A helical tryptophan, with a glutamate close beside it, marks the site considered here on a bacterial DUF2489 domain-containing protein. The binder is a nanobody (VHH), and residues are numbered sequentially along each chain rather than by an antibody scheme. All structures and binding effects described below are computed, and none has been measured.

Target sequence: MKMRHKEYIEKQRKRAANVAIGMLDGSIHYLEGAIELSSLRFEVGLPEDDKDFLAFTGVASEVDHLPIGAPRQYWSQEALYRHEPEIQQSIRWAKKISLSECKSIVARFNA

Starting nanobody: EVQLVESGGGLVQPGGSLTLSCAASGFGVELFRRAWYRQAPGKKRELVAGISATGKIKYMDSVKGRFTISRDNAKNSVYLQMNSLRAEDTAVYYCATDDPLLLGRRSSREEYRLWGQGTLVTVSS

Predicted complex (target, then binder):
């Protein structure tokens, strides 16, 4: 039981590092990555108030009204076009507020 | 740990003005929405004004044009400028922010979960 739980946590920590790396190098959409890191907060075996993951909880909360990731498929093309400027502004804001936490996650969990 | 402290309440005549302040402490307080709620005796607590982390603002209809919410991230503070005050604005005013433990979970749908202790505003002749 403990070995399975520990293995699960290490897998989630590696996933968090890989998501953060992709956000930094542009291979992962920054807001999609932030939403995933917010969810991974519960899976990485840390206190739920961990500073690095809280940054992405804040980003995810701020952008929860925007069509990001899979939900885009349910939006009209006009609505997607109308929201694209706000999405781009949100990426810039999210990087400004969370880039150091993104780098910290890589440093903490990229073995 | 996030903590919120309200100040600026008091007694004012109808037509008068007050500025409420909400100072926040704790890591990451600039990342989350802030709001002012109020509760008059015998009434439900109601949203007065909210400001998001990116500065998006909303007001309840009865205060539009009279109240202004603003945010100063350098001081970790949010303000409510209340002008043209009316007797019906009398209430305890509470500052609120998101509970980080509930964001990204579906255990509760309360919009704001962390509260200050409140500051009393009395508008009376």

The tryptophan and glutamate are target W93 and E62, and in the starting model they meet S52, A53 and T54 of the nanobody's CDR2 loop. CDR1 sets L31 against target I97 and F32 against target G58, while CDR3 reaches target R41, E48 and their neighbours. Each candidate is made from the best design so far and compared with it.

The first candidate combines F32L in CDR1 with T54H in CDR2. F32 rests on target G58, while T54 hydrogen-bonds to target E62 and lies against both E62 and W93. The result is a predicted loss, and the starting design is retained. H54 still reaches E62 and W93 but lacks the backbone hydrogen bond and the packing with E62, and L32 has no stable partner. Leucine may be too short to cover the glycine, or histidine may fit poorly, but the two effects cannot be separated.

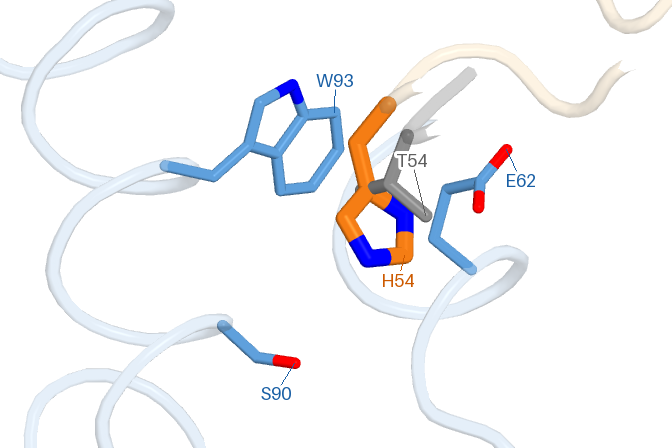
Binder substitution T54H is shown with target E62, S90 and W93, with the old side chain in gray, the new one in orange and target residues in blue. Here and below, any dashes link polar atoms that lie close in one sampled model; the text counts only contacts that most of the models share.

P100A replaces a CDR3 proline that touches target L54 and makes a backbone hydrogen bond to target R41. Predicted binding is essentially unchanged, and the substitution is not adopted. Alanine keeps the L54 contact without the hydrogen bond, which suggests that neither the ring nor that particular bond is critical.

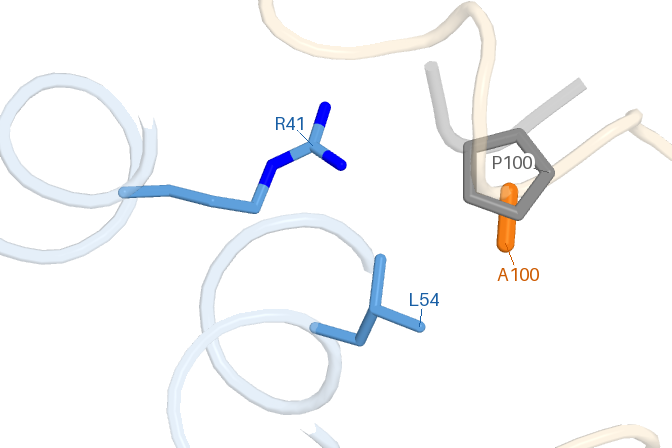
Binder substitution P100A is shown with target R41 and L54.

R33Q and A53K are introduced together. R33, in CDR1, has no persistent target contact at this stage, whereas A53 sits against target W93 and forms a backbone hydrogen bond to target E62. A large predicted loss follows, and both are discarded. The nanobody can no longer be placed reliably on the target, so there are no new contacts to interpret. A long lysine may not fit where a methyl group lay, although R33Q could also contribute.

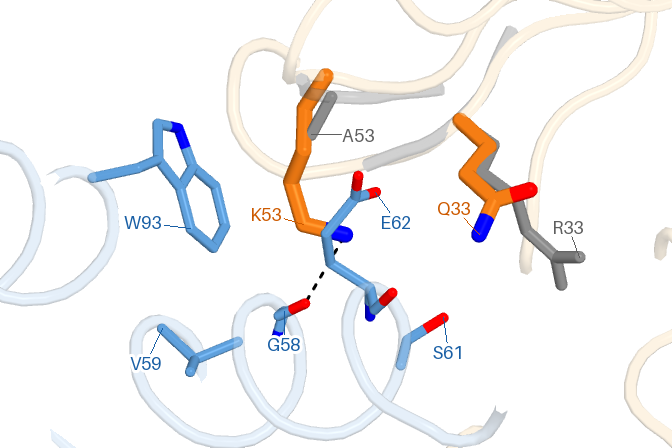
Binder substitutions A53K and R33Q are shown with target G58, V59, S61, E62 and W93.

T54I exchanges the threonine that hydrogen-bonds to target E62 and touches W93 for a nonpolar residue with similar branching. It brings a predicted gain and becomes the best design so far. Isoleucine gives up the side-chain hydrogen bond, keeps the backbone one, and extends its packing from target E62 and W93 to Q89. Covering the tryptophan ring and the nearby side-chain carbons appears to be worth more than the hydroxyl's bond.

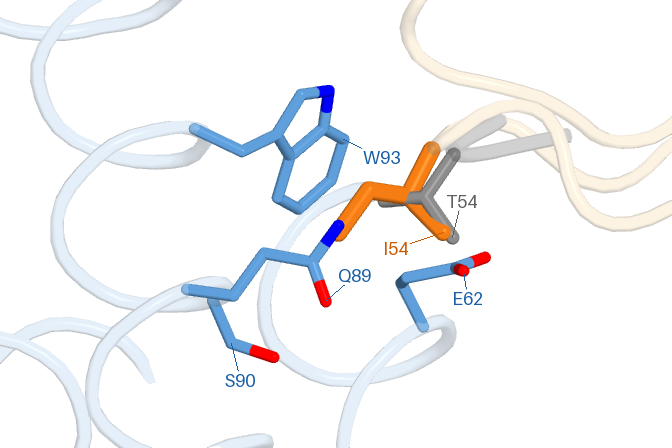
Binder substitution T54I is shown with target E62, Q89, S90 and W93.

R106H alters a CDR3 arginine that makes no lasting contact with the target. The prediction stays about level, so arginine remains. Histidine is equally unengaged, and although binder A53 now also leans on target E62, position 106 seems to contribute little.

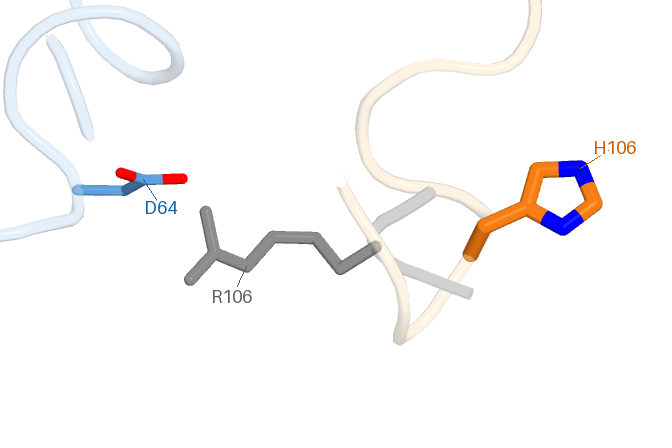
Binder substitution R106H is shown with target D64.

The next candidate pairs L31F in CDR1 with D98E in CDR3. In the best design so far, L31 contacts target A55 and D98 only grazes target S61. Together they yield a predicted gain, and both are carried forward. F31 spans target A55 and I97, and E98 hydrogen-bonds to S61. Binder R33 also forms hydrogen bonds to S61 and binder F32 picks up target L54, while I54 loses its backbone bond to E62. The larger ring plausibly covers more nonpolar surface, and the longer acid reaches the serine more easily, but neither can be credited alone.

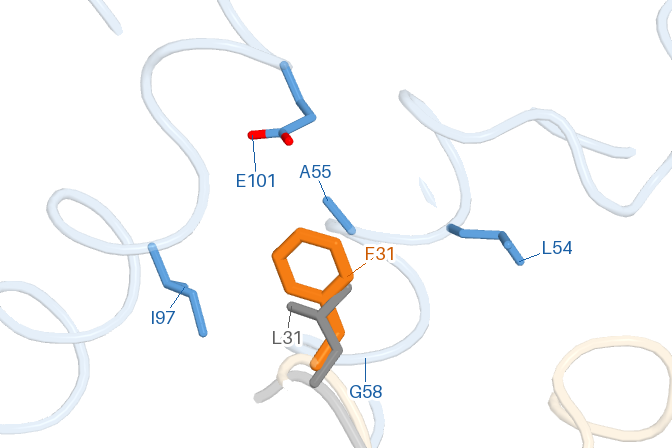
Binder substitution L31F is shown with target L54, A55, G58, I97 and E101.

R33P and R105N replace two binder arginines. R33 now hydrogen-bonds to the side chain of target S61 and the backbone of S61 and E62, and R105 in CDR3 forms a salt bridge with target E48. This candidate shows a predicted loss and is set aside. P33 is disengaged, and N105 merely brushes target F42. The bonds from binder E98 to S61 and from binder L103 to target R41 also disappear, despite new contacts elsewhere. Losing either arginine's polar interactions could explain the result, and proline may additionally distort CDR1.

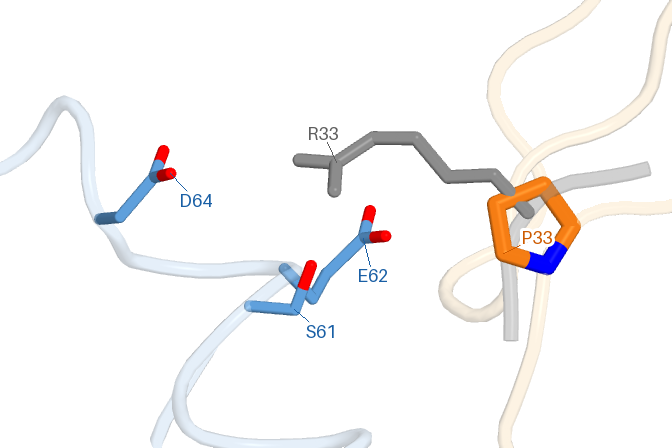
Binder substitution R33P is shown with target S61, E62 and D64.

R33Y changes only the arginine that bonds to target S61 and E62. The outcome is a predicted loss, so R33 stays. Tyrosine finds no stable contact, and binder I54 parts from target Q89, while a new bond between binder K56 and target H65 does not make up the difference. A flexible, positively charged hydrogen-bond donor probably suits this oxygen-rich patch better than a rigid ring.

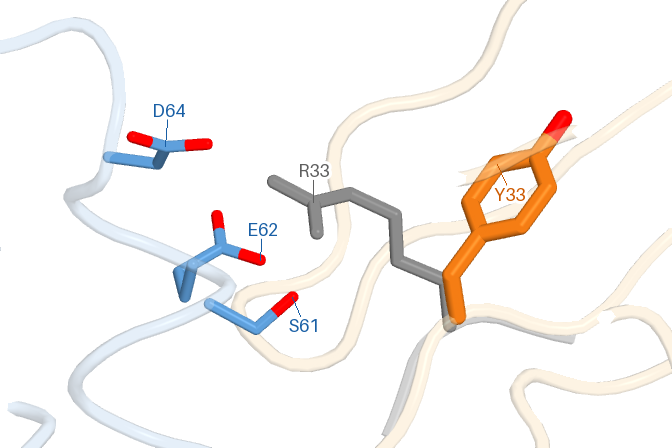
Binder substitution R33Y is shown with target S61, E62 and D64.

S107P places proline at a CDR3 position where serine has no regular target partner. No appreciable change is predicted, and serine is kept. Proline also stays out of the interface, and the loop apparently tolerates its restricted backbone.

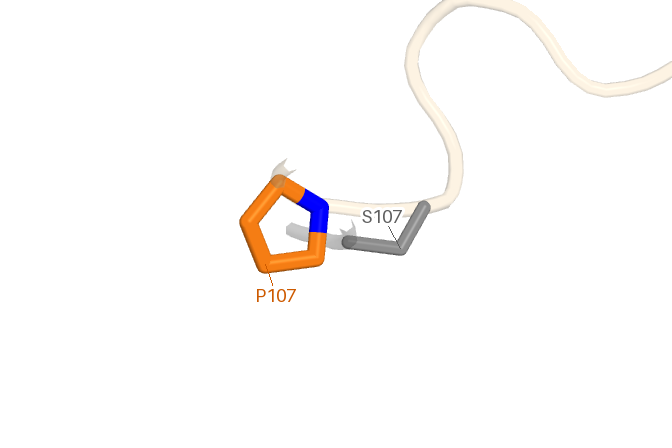
Binder substitution S107P is shown, with no target residue near enough to be drawn.

S52E puts an acid in place of the CDR2 serine that hydrogen-bonds to target E62. It incurs a predicted loss and is not retained. The hydrogen bond is gone, and the new carboxylate lies close to that of E62. Trading a small donor for a repelling charge is the likely cause, and a new salt bridge from binder E30 to target K51 does not offset it.

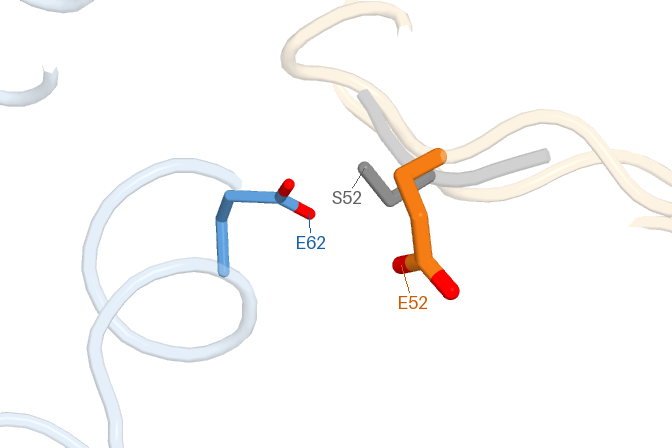
Binder substitution S52E is shown with target E62.

F31V shrinks the CDR1 residue that bridges target A55 and I97. A loss is predicted, leaving phenylalanine in place. Valine reaches only I97, binder F32 loses contact with target T57, and binder A53 loses its backbone bond to target W93. The patch seems to need a side chain large enough to span it, although this comparison does not show how much of the earlier gain came from L31F.

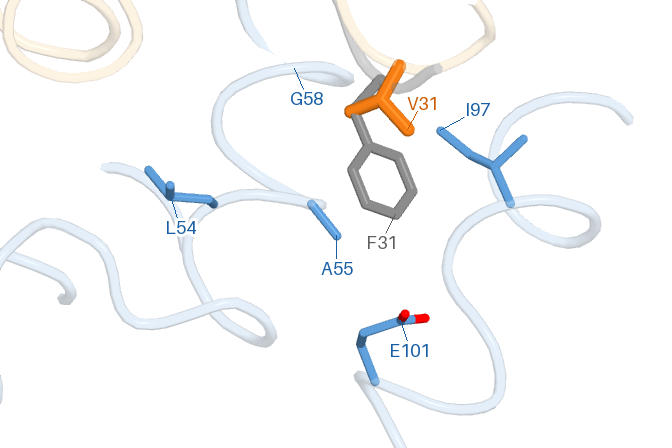
Binder substitution F31V is shown with target L54, A55, G58, I97 and E101.

I54D introduces aspartate where isoleucine lies across target E62, Q89 and W93. The predicted loss is large, and I54 is kept. Aspartate still touches E62 and W93 and regains the backbone hydrogen bond, but it leaves Q89 and brings negative charge next to E62. Repulsion and reduced nonpolar coverage probably act together, consistent with both S52E and T54I.

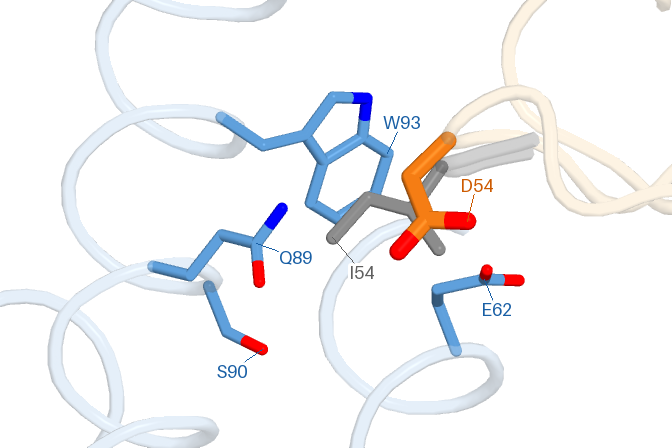
Binder substitution I54D is shown with target E62, Q89, S90 and W93.

A53I enlarges the alanine that rests on target W93 and makes backbone hydrogen bonds with E62 and W93. This produces a large predicted loss, and the candidate is dropped. Isoleucine touches target E62, W93 and I97, but the backbone bonds vanish, binder F31 loses I97, and binder I54 loses target Q89. The extra bulk appears to prop CDR2 away from the target, so that its own packing comes at its neighbours' expense.

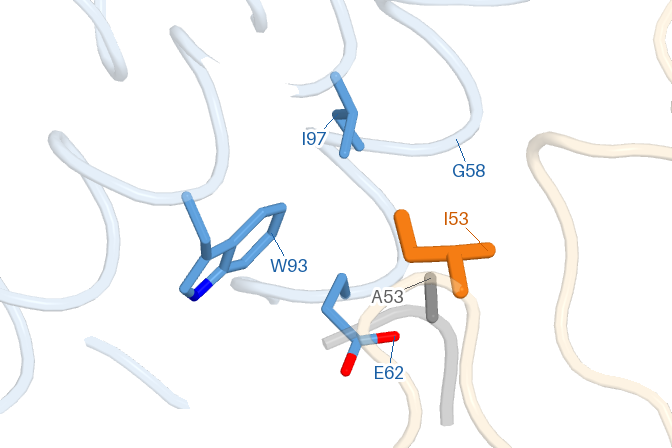
Binder substitution A53I is shown with target G58, E62, W93 and I97.

E30M replaces a CDR1 glutamate in marginal contact with target I97. The predicted effect is neutral, and E30 remains. Methionine does settle against I97, but that may add little because binder F31 already covers the same residue.

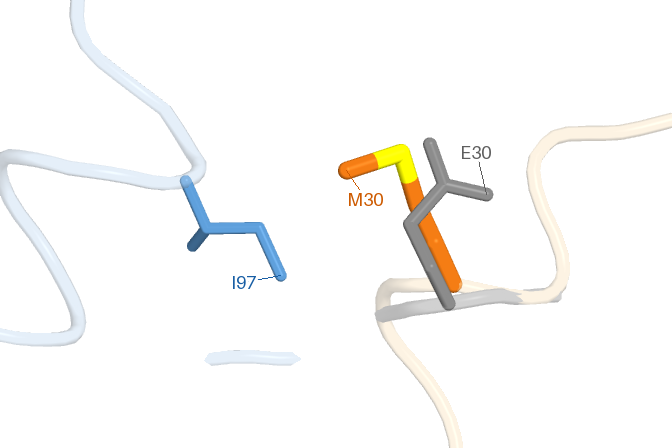
Binder substitution E30M is shown with target I97.

R34T shortens a CDR1 arginine that has no sustained contact with the target. The candidate registers a predicted gain and becomes the best design so far. Threonine does not engage the target either. Elsewhere, binder A53 gains packing against target E62, and backbone hydrogen bonds form from binder I54 to E62 and from binder L101 to target R41, while F32 loses target T57. Direct contacts do not explain the gain, which may reflect a change in how the loops are supported.

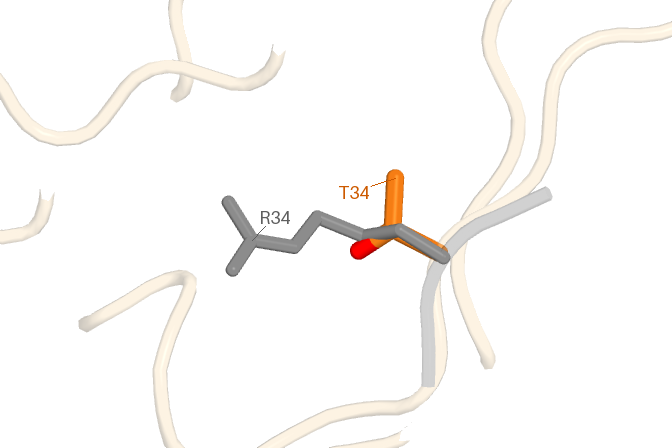
Binder substitution R34T is shown, with no target residue near enough to be drawn.

A53M puts a long, unbranched side chain in place of the alanine, which now has both packing and backbone hydrogen bonds with target E62 and W93. A large predicted loss results, and alanine is retained. The model yields no dependable arrangement of the complex. Taken with A53I and the candidate containing A53K, this suggests too little room at position 53 even for a flexible side chain.

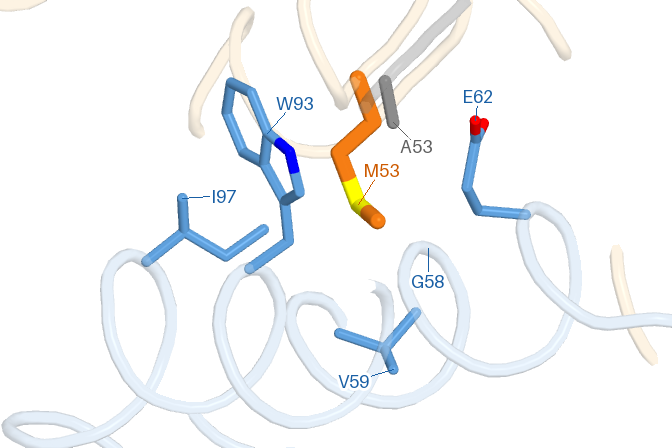
Binder substitution A53M is shown with target G58, V59, E62, W93 and I97.

The best design overall carries L31F, R34T, T54I and D98E. It shows a large predicted gain over the starting nanobody, and its interface is modelled with confidence.

Final nanobody: EVQLVESGGGLVQPGGSLTLSCAASGFGVEFFRTAWYRQAPGKKRELVAGISAIGKIKYMDSVKGRFTISRDNAKNSVYLQMNSLRAEDTAVYYCATEDPLLLGRRSSREEYRLWGQGTLVTVSS

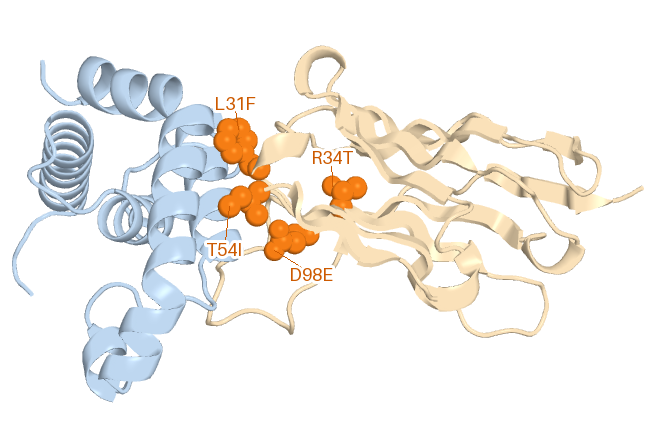
The whole final complex is shown with the target in pale blue, the binder in pale orange and the side chains that differ from the start as orange spheres.

Against this target, the predictions favor a CDR2 that fits closely around target E62 and W93. That means a small hydrogen-bond donor at binder position 52, alanine at 53, and a branched nonpolar residue at 54 that also reaches target Q89. In CDR1 they favor a large aromatic residue at 31 across target A55 and I97, arginine at 33 to bond with target S61 and pair with E62, and threonine over arginine at 34, apparently for indirect reasons. Phenylalanine at 32, over target L54 and G58, and glutamate at 98, bonded to target S61, are supported only by paired substitutions.

The modelled interface is completed by backbone hydrogen bonds from binder P100, L101 and L103 to target R41, and by salt bridges from binder K56 to target E86 and binder R105 to target E48. The substitutions tried at binder positions 30, 100, 106 and 107 make little predicted difference. The changes to avoid, according to the predictions, are added bulk at 53, negative charge at 52 or 54 beside target E62, a small side chain at 31, and removal of the arginine at 33.